# Minibinder design against a DUF3024 domain-containing protein

The target is a DUF3024 domain-containing protein from Flavilitoribacter nigricans.

Target sequence: MLEKVAQIFKLQHRNQHLYVMEEKQALAKARYYAMEYVEENRPPLHLRDKVDLGFSLDNRELRIFEIRPVYNDPEIKIESDVARAKYIKSRDIWKVYWKRANGNWEPYRPGGDSEVDDITEFFSLLDEDKYGAFWG

Starting binder sequence: MTRAEAAEKVRTRPIRKYIFRRYFGYEPSDDDIAGAWAGDDAAYERLLAEAKRRNPDRFDPKDALGEELKEAY

Structure prediction before any mutation:
Amino acid sequence: MLEKVAQIFKLQHRNQHLYVMEEKQALAKARYYAMEYVEENRPPLHLRDKVDLGFSLDNRELRIFEIRPVYNDPEIKIESDVARAKYIKSRDIWKVYWKRANGNWEPYRPGGDSEVDDITEFFSLLDEDKYGAFWG
Amino acid sequence: MTRAEAAEKVRTRPIRKYIFRRYFGYEPSDDDIAGAWAGDDAAYERLLAEAKRRNPDRFDPKDALGEELKEAY
């Protein structure tokens, strides 16, 4: 009896360590590929004062956004969110969202499912954009 | 990036057209977008000239003279 309880505790503790390792690996991969995506798709240097691309990765959420100056004031920049991916650590997957015209975030379901197993699939969805949800 | 690579990306990646539409305020030709991505300065100048033709004050919004030129014609 006690040996089975200790075995279960030991297995549960190991599983929590695996979740932490999976999350660290997933977030590091997301940062790397977001950096690559932004750098590959940023406008040429001469355009960046009026439109640019950026990303952030905070609280297990990756945001991809456009950067623009406010109208009539080039010193003030704003972020206009285009896409989000939220990491779900219990399942080691990402949930993908797009921003509707009304400003609300909605799960992106191109085939009825808004989840991807690997962050590179998120960027493939952005590249394809077969419904114009991200880039019109 | 080569011109051929740029042209393929313009055809297959909506983000490449999105950036130029947002910057210039109109939808440029795929060929001019590809040239600009490949570093062709003449393509940039054509894009800018067309944007100014469509909206003369787009790239002079802070100039009081630009406001008066817009009112004139």

All structures and binding effects described here are computed predictions, not experimental findings.

Design 1. The I15M+R22A change is predicted to hurt binding. In the starting binder, I15 on helix 2 packs against target Y37, N41, L53 and W135, while R22 on the same helix forms a salt bridge with target E66. Methionine is longer and more flexible than isoleucine, and alanine cannot pair with a charge. The variant has no reliable pose, and either substitution could be responsible.

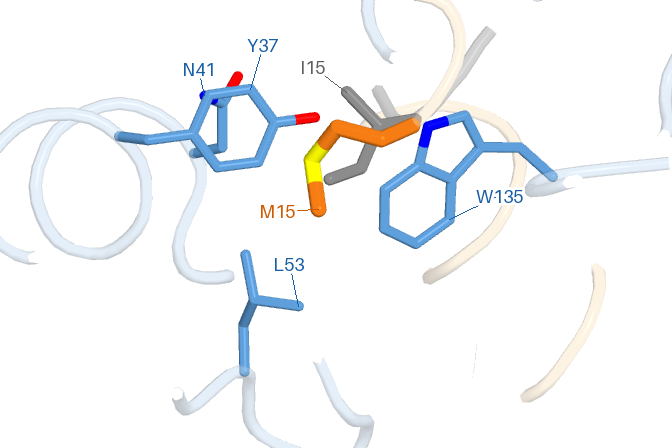
I15M beside target Y37, N41, L53 and W135, with the old side chain in gray, the new one in orange and target residues in blue. Each close-up shows one of several predicted models, with close polar atoms joined by dashes; the text follows the consensus of the predictions, so the two can differ.

Design 2. With P14I installed, the binder is expected to bind about as well as before. Binder P14, at the start of helix 2, rests on target W135. Isoleucine also reaches target P43, V51 and L53, but the binder sits in a different pose, so these contacts are not simple additions to the old interface. The starting sequence stays in place.

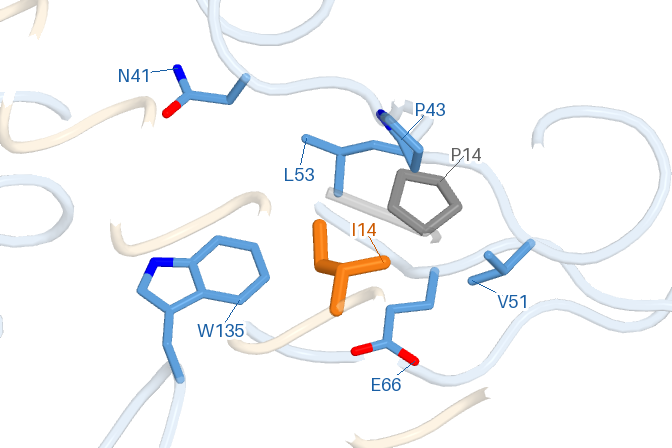
P14I near target P43, V51, L53 and W135, with the old binder laid onto the new pose.

Design 3. Next is I15Y. It weakens predicted binding, and the model cannot place the binder with confidence. As the only substitution, it shows that binder position 15 is sensitive in its own right. The space among target Y37, N41, L53 and W135 probably suits a compact aliphatic side chain better than a rigid ring.

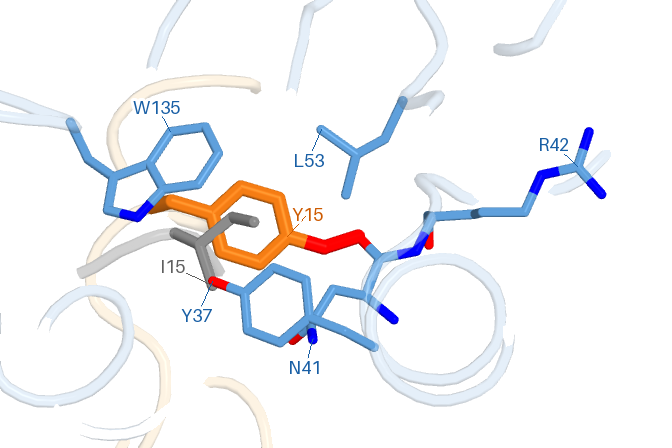
I15Y among target Y37, N41, R42, L53 and W135.

Design 4. The R22L+W37E change hurts predicted binding. Leucine cannot keep the binder's salt bridge to target E66, and glutamate replaces the helix 3 ring that lies against target R42, P43 and P44. No dependable pose emerges. Both losses are plausible causes, and this design does not separate them.

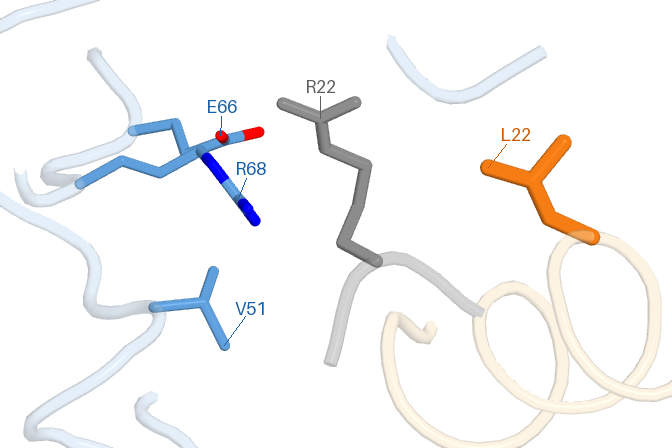
R22L near target V51, E66 and R68, with the variant laid onto the earlier design's pose.

Design 5. With P14E+I15W installed, the binder is expected to be inferior, and its placement is uncertain. The pair puts a charge where binder P14 touches target W135 and a very large ring where binder I15 fits. Crowding at position 15 would agree with design 3, though the glutamate may contribute.

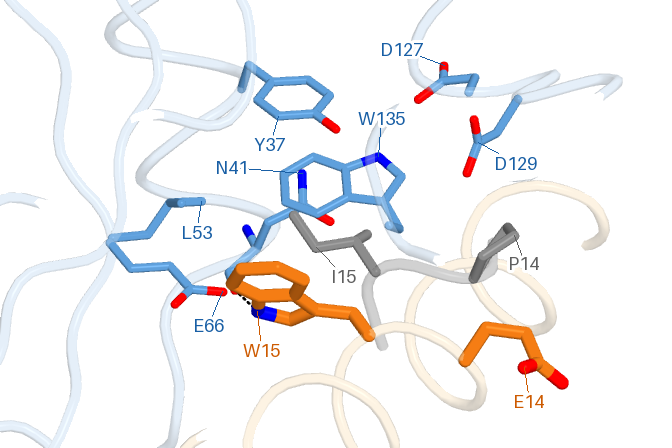
P14E+I15W near target Y37, N41, L53, D127, D129 and W135.

Design 6. Consider R16F+W37Y. It improves predicted binding and becomes the best design so far. Binder R16 hydrogen-bonds to target N41 and the backbone of E40, whereas F16 simply packs on N41. Binder Y37 keeps the tryptophan's contact with target P43 and P44 but not R42. As the pose shifts, binder R13 gains a salt bridge to target D127 and binder D41 a hydrogen bond to target H46, while binder P14 leaves target W135 and binder I15 leaves target Y37. The benefit may come from this resettling, and neither substitution can be credited alone.

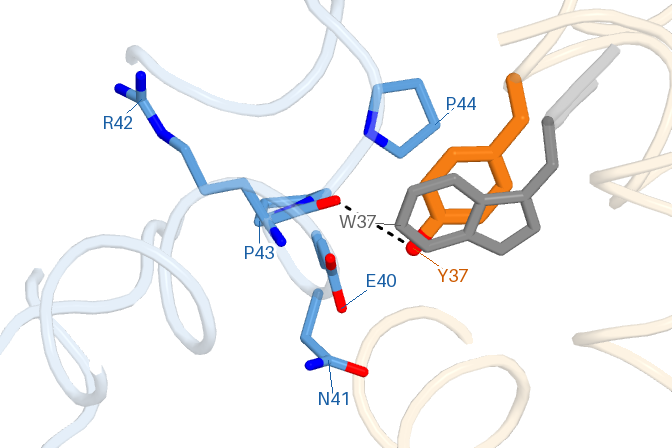
W37Y beside target E40, N41, R42, P43 and P44.

Design 7. The R21I change is predicted to hurt binding. Binder R21 on helix 2 donates a hydrogen bond to the backbone of target W135. Isoleucine has no side-chain donor and finds no lasting contact, and the bond from binder D41 to target H46 also disappears. A long polar side chain appears useful here.

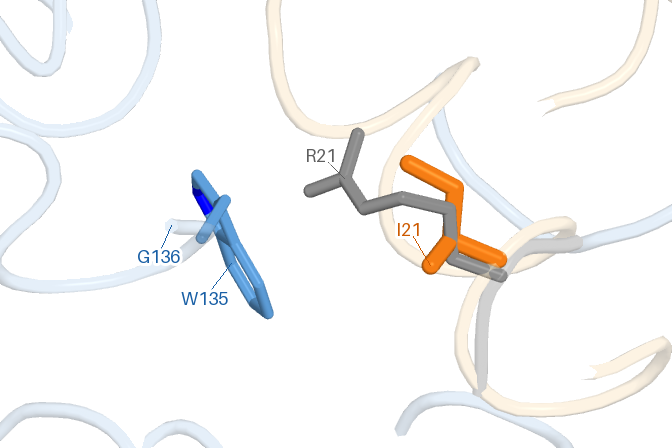
R21I beside target W135 and G136.

Design 8. With K9Y+Y37F installed, the binder is modelled as weaker. On helix 1, binder K9 only grazes target E40, and tyrosine gains a hydrogen bond to that residue's backbone. Binder F37, however, holds target P44 without P43. The pose shifts, bringing binder Y23 onto target V51 but breaking the links from binder R13, F24 and D41 to target D127, L47 and H46, respectively. These losses seem to outweigh the gains.

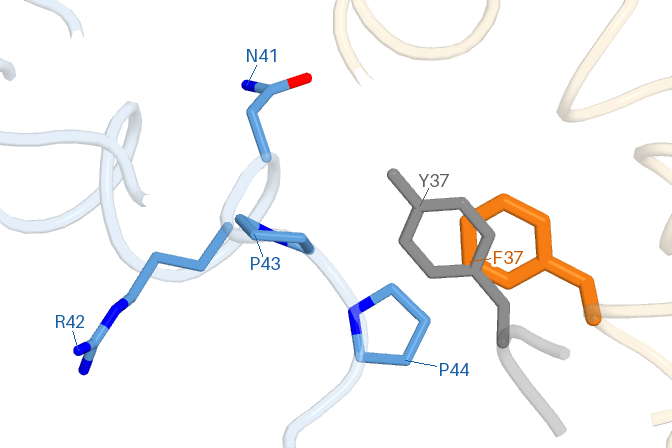
Y37F near target N41, R42, P43 and P44.

Design 9. Next is I19F. It strengthens predicted binding by a large margin and becomes the best design so far. Binder I19, in the middle of helix 2, reaches only target P43 at this stage. Phenylalanine extends across P43, V51, D52 and L53, and binder I15 regains target Y37. The ring probably fills a largely hydrophobic hollow that isoleucine leaves partly empty.

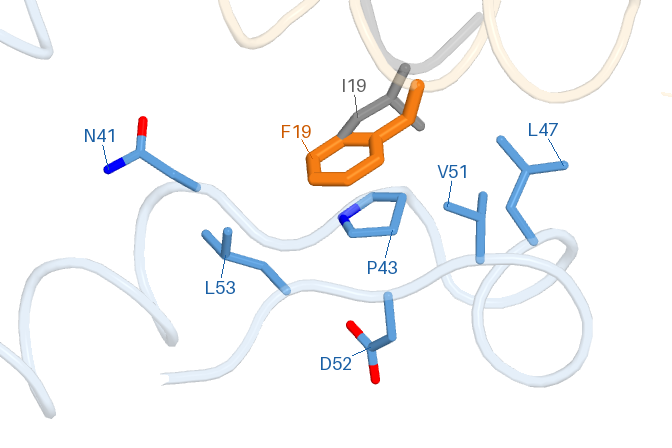
I19F among target N41, P43, L47, V51, D52 and L53.

Design 10. The A36F change hurts predicted binding. Binder A36 on helix 3 just brushes target P44, while phenylalanine packs on P44, H46 and L47. Binder R13 gains a hydrogen bond to target N41 but stops packing on D127, and binder F16 and F24 lose target N41 and L47, respectively. The added bulk seems to displace useful packing elsewhere.

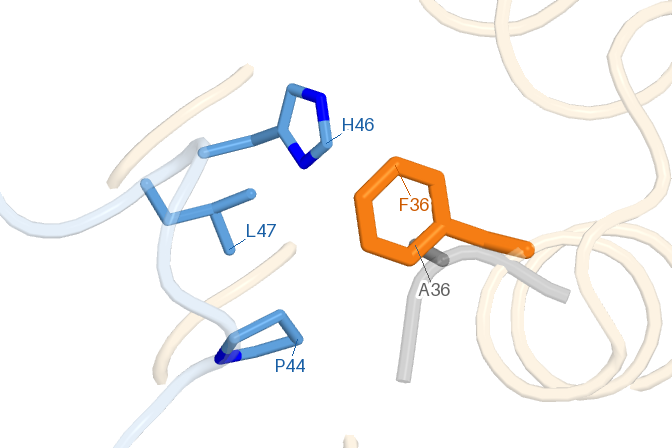
A36F beside target P44, H46 and L47.

Design 11. With D57E installed, the binder is expected to be equivalent. This binder loop position makes no stable contact with the target as either residue, and the charge is unchanged. D57 stays.

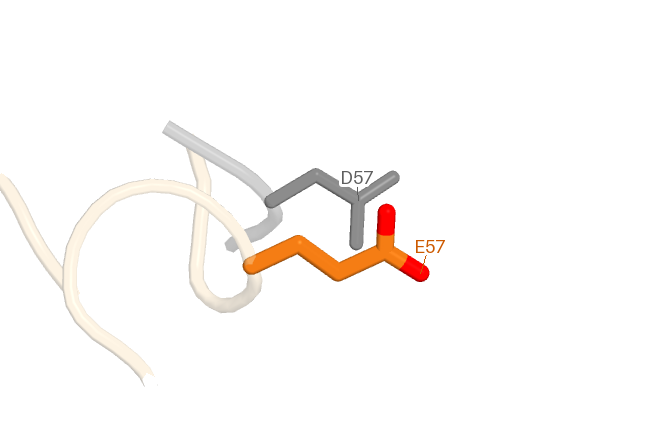
D57E, with no target residue close enough to draw.

Design 12. Consider F24H. It weakens predicted binding. Binder F24 on helix 2 packs against target L47, and the smaller, more polar histidine does not hold that contact. Binder Y44 also loses target L47, and binder D41 loses its bond to target H46. The phenyl ring likely supports a hydrophobic cluster around the target leucine.

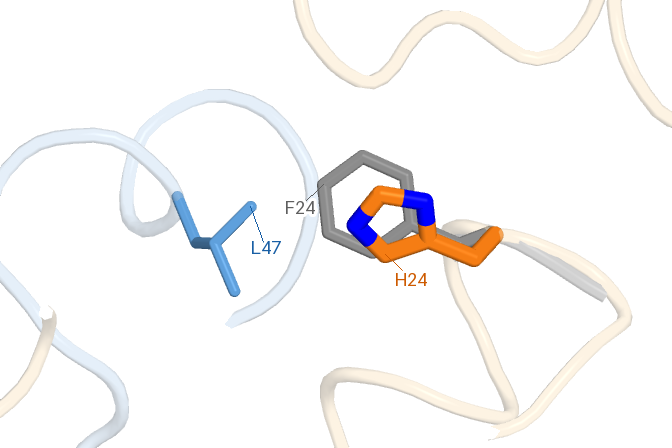
F24H beside target L47.

Design 13. The F19Y+L65F change is about neutral for predicted binding and is not kept. Binder Y19 retains target P43 and V51, but trades D52 and L53 for R42 and a hydrogen bond to the N41 backbone. In a binder loop, F65 reaches target K50 and P69, where leucine has no stable contact. The shifted pose links binder R13 to target E40 and N41 and binder Y23 to target V51, while binder P14, I15 and F20 lose target D129, Y37 and L47, respectively. Gains and losses appear to balance.

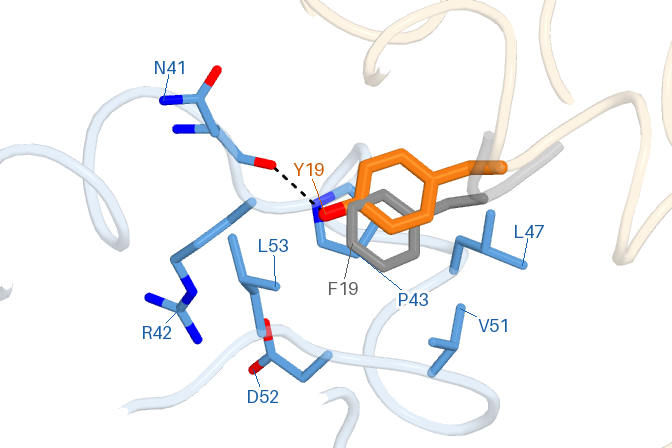
F19Y among target N41, R42, P43, V51, D52 and L53.

Design 14. With L65M installed, the binder is predicted to perform about the same. Neither side chain engages the target steadily from this binder loop, so exchanging one flexible hydrophobic residue for another has little to act on. L65 stays.

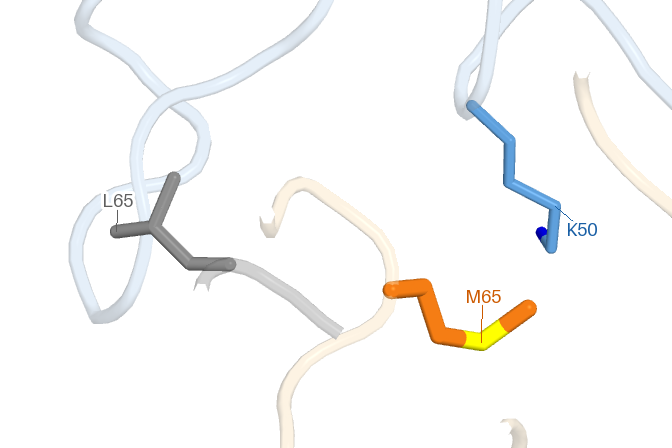
L65M near target K50, with the old binder laid onto the new pose.

Design 15. Next is I15V+F16S. It leaves predicted binding about unchanged and is not carried forward. Binder V15 keeps target N41 and W135 but falls short of Y37 and L53, and binder S16 gives up the packing on target N41. Binder F19 also loses target D52. Possibly in compensation, binder K9 bonds to the backbone of target E40 and binder P14 returns to target W135. In this pairing, smaller side chains are tolerated.

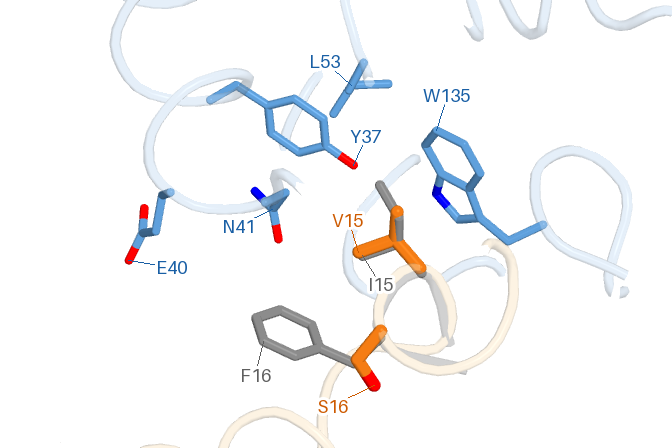
I15V+F16S near target Y37, E40, N41, L53 and W135.

Design 16. The L47I change is predicted to help binding, and this becomes the best design so far. The residue is the binder's own L47, on helix 4, and it has no sustained target contact before or after. The contacts do not explain the gain, though an effect on the binder's internal packing is possible.

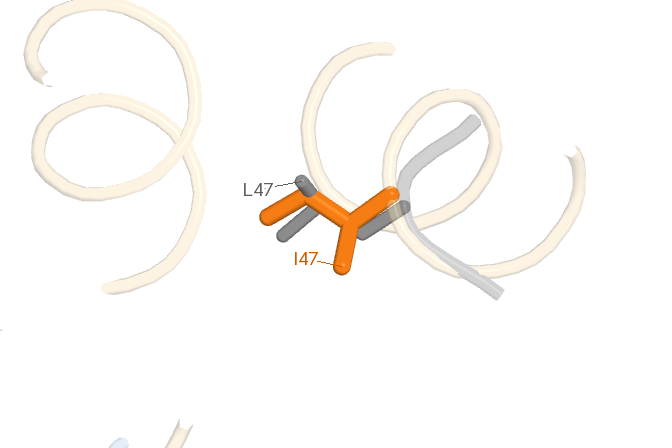
Binder L47I, with no target residue close enough to draw.

Design 17. With Y18R+F19I installed, the binder is expected to be far weaker. Binder Y18 hydrogen-bonds to target E66 and packs on W135. Arginine keeps W135 and trades E66 for packing on G136 plus a salt bridge and backbone hydrogen bond with D129. Binder I19 shrinks back to target P43 alone. Among other rearrangements, binder R21 moves its bond from target W135 to G136, and binder R13 gains a salt bridge to target E40. Given design 9, losing the ring at 19 probably explains much of the drop, while the effect of Y18R alone is unknown.

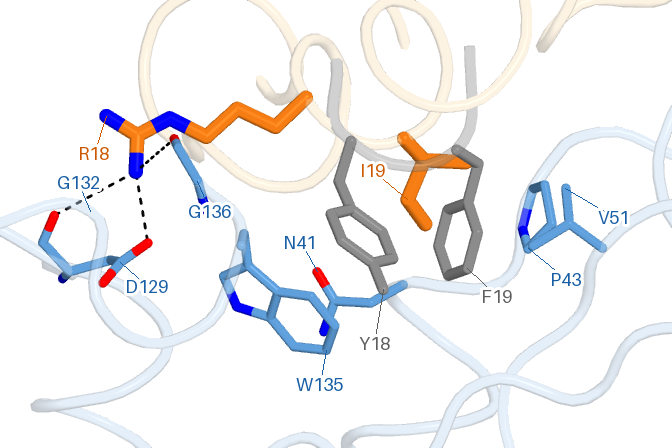
Y18R+F19I near target P43, V51, D129, W135 and G136.

Design 18. Consider E67I. It makes little difference to predicted binding and is not kept. Position 67 lies on binder helix 5, where neither side chain has a persistent target contact, so removing the charge appears to matter little.

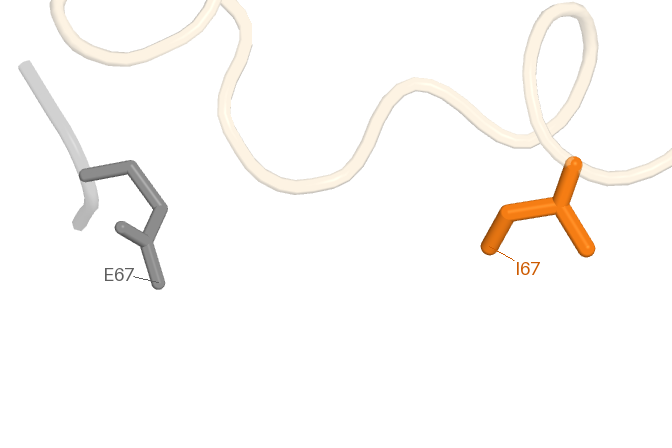
E67I, with the old binder laid onto the new pose and no target residue close enough to draw.

The best design overall is design 16, which carries R16F+I19F+W37Y+L47I. It is predicted to bind far better than the starting binder, with a confidently modelled interface.

Final binder sequence: MTRAEAAEKVRTRPIFKYFFRRYFGYEPSDDDIAGAYAGDDAAYERILAEAKRRNPDRFDPKDALGEELKEAY

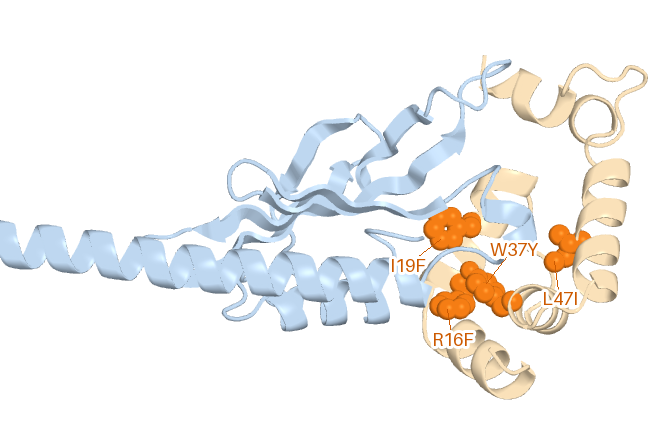
The final complex, with the target in pale blue, the binder in pale orange and the side chains that differ from the start as orange spheres.

The predictions favor an interface built on binder helix 2. The clearest preference is for an aromatic ring at binder position 19, with phenylalanine covering target P43, V51, D52 and L53. Binder position 15 suits a compact, branched side chain against target N41 and W135, and every design with methionine, tyrosine or tryptophan there fares worse. Binder F20, Y23, F24 and Y44 surround target L47, and binder Y37 covers target P43 and P44, so this side of the site appears to want hydrophobic rings. Binder position 16 seems more permissive.

Polar contacts frame this packing. The predictions favor arginine at binder position 21, bonding to the backbone of target W135. The best design also pairs binder R13 with target D127, binder D41 with target H46, and binder Y18 and R22 with target E66, although none of these is tested by a single substitution.

The changes to avoid, according to the predictions, are added bulk at binder positions 15 and 36, a return to isoleucine at 19, loss of the donor at 21 and a more polar ring at 24. New contacts are no sure gain when they disturb existing ones. Substitutions away from the interface are mostly neutral, apart from the unexplained preference for isoleucine at binder position 47.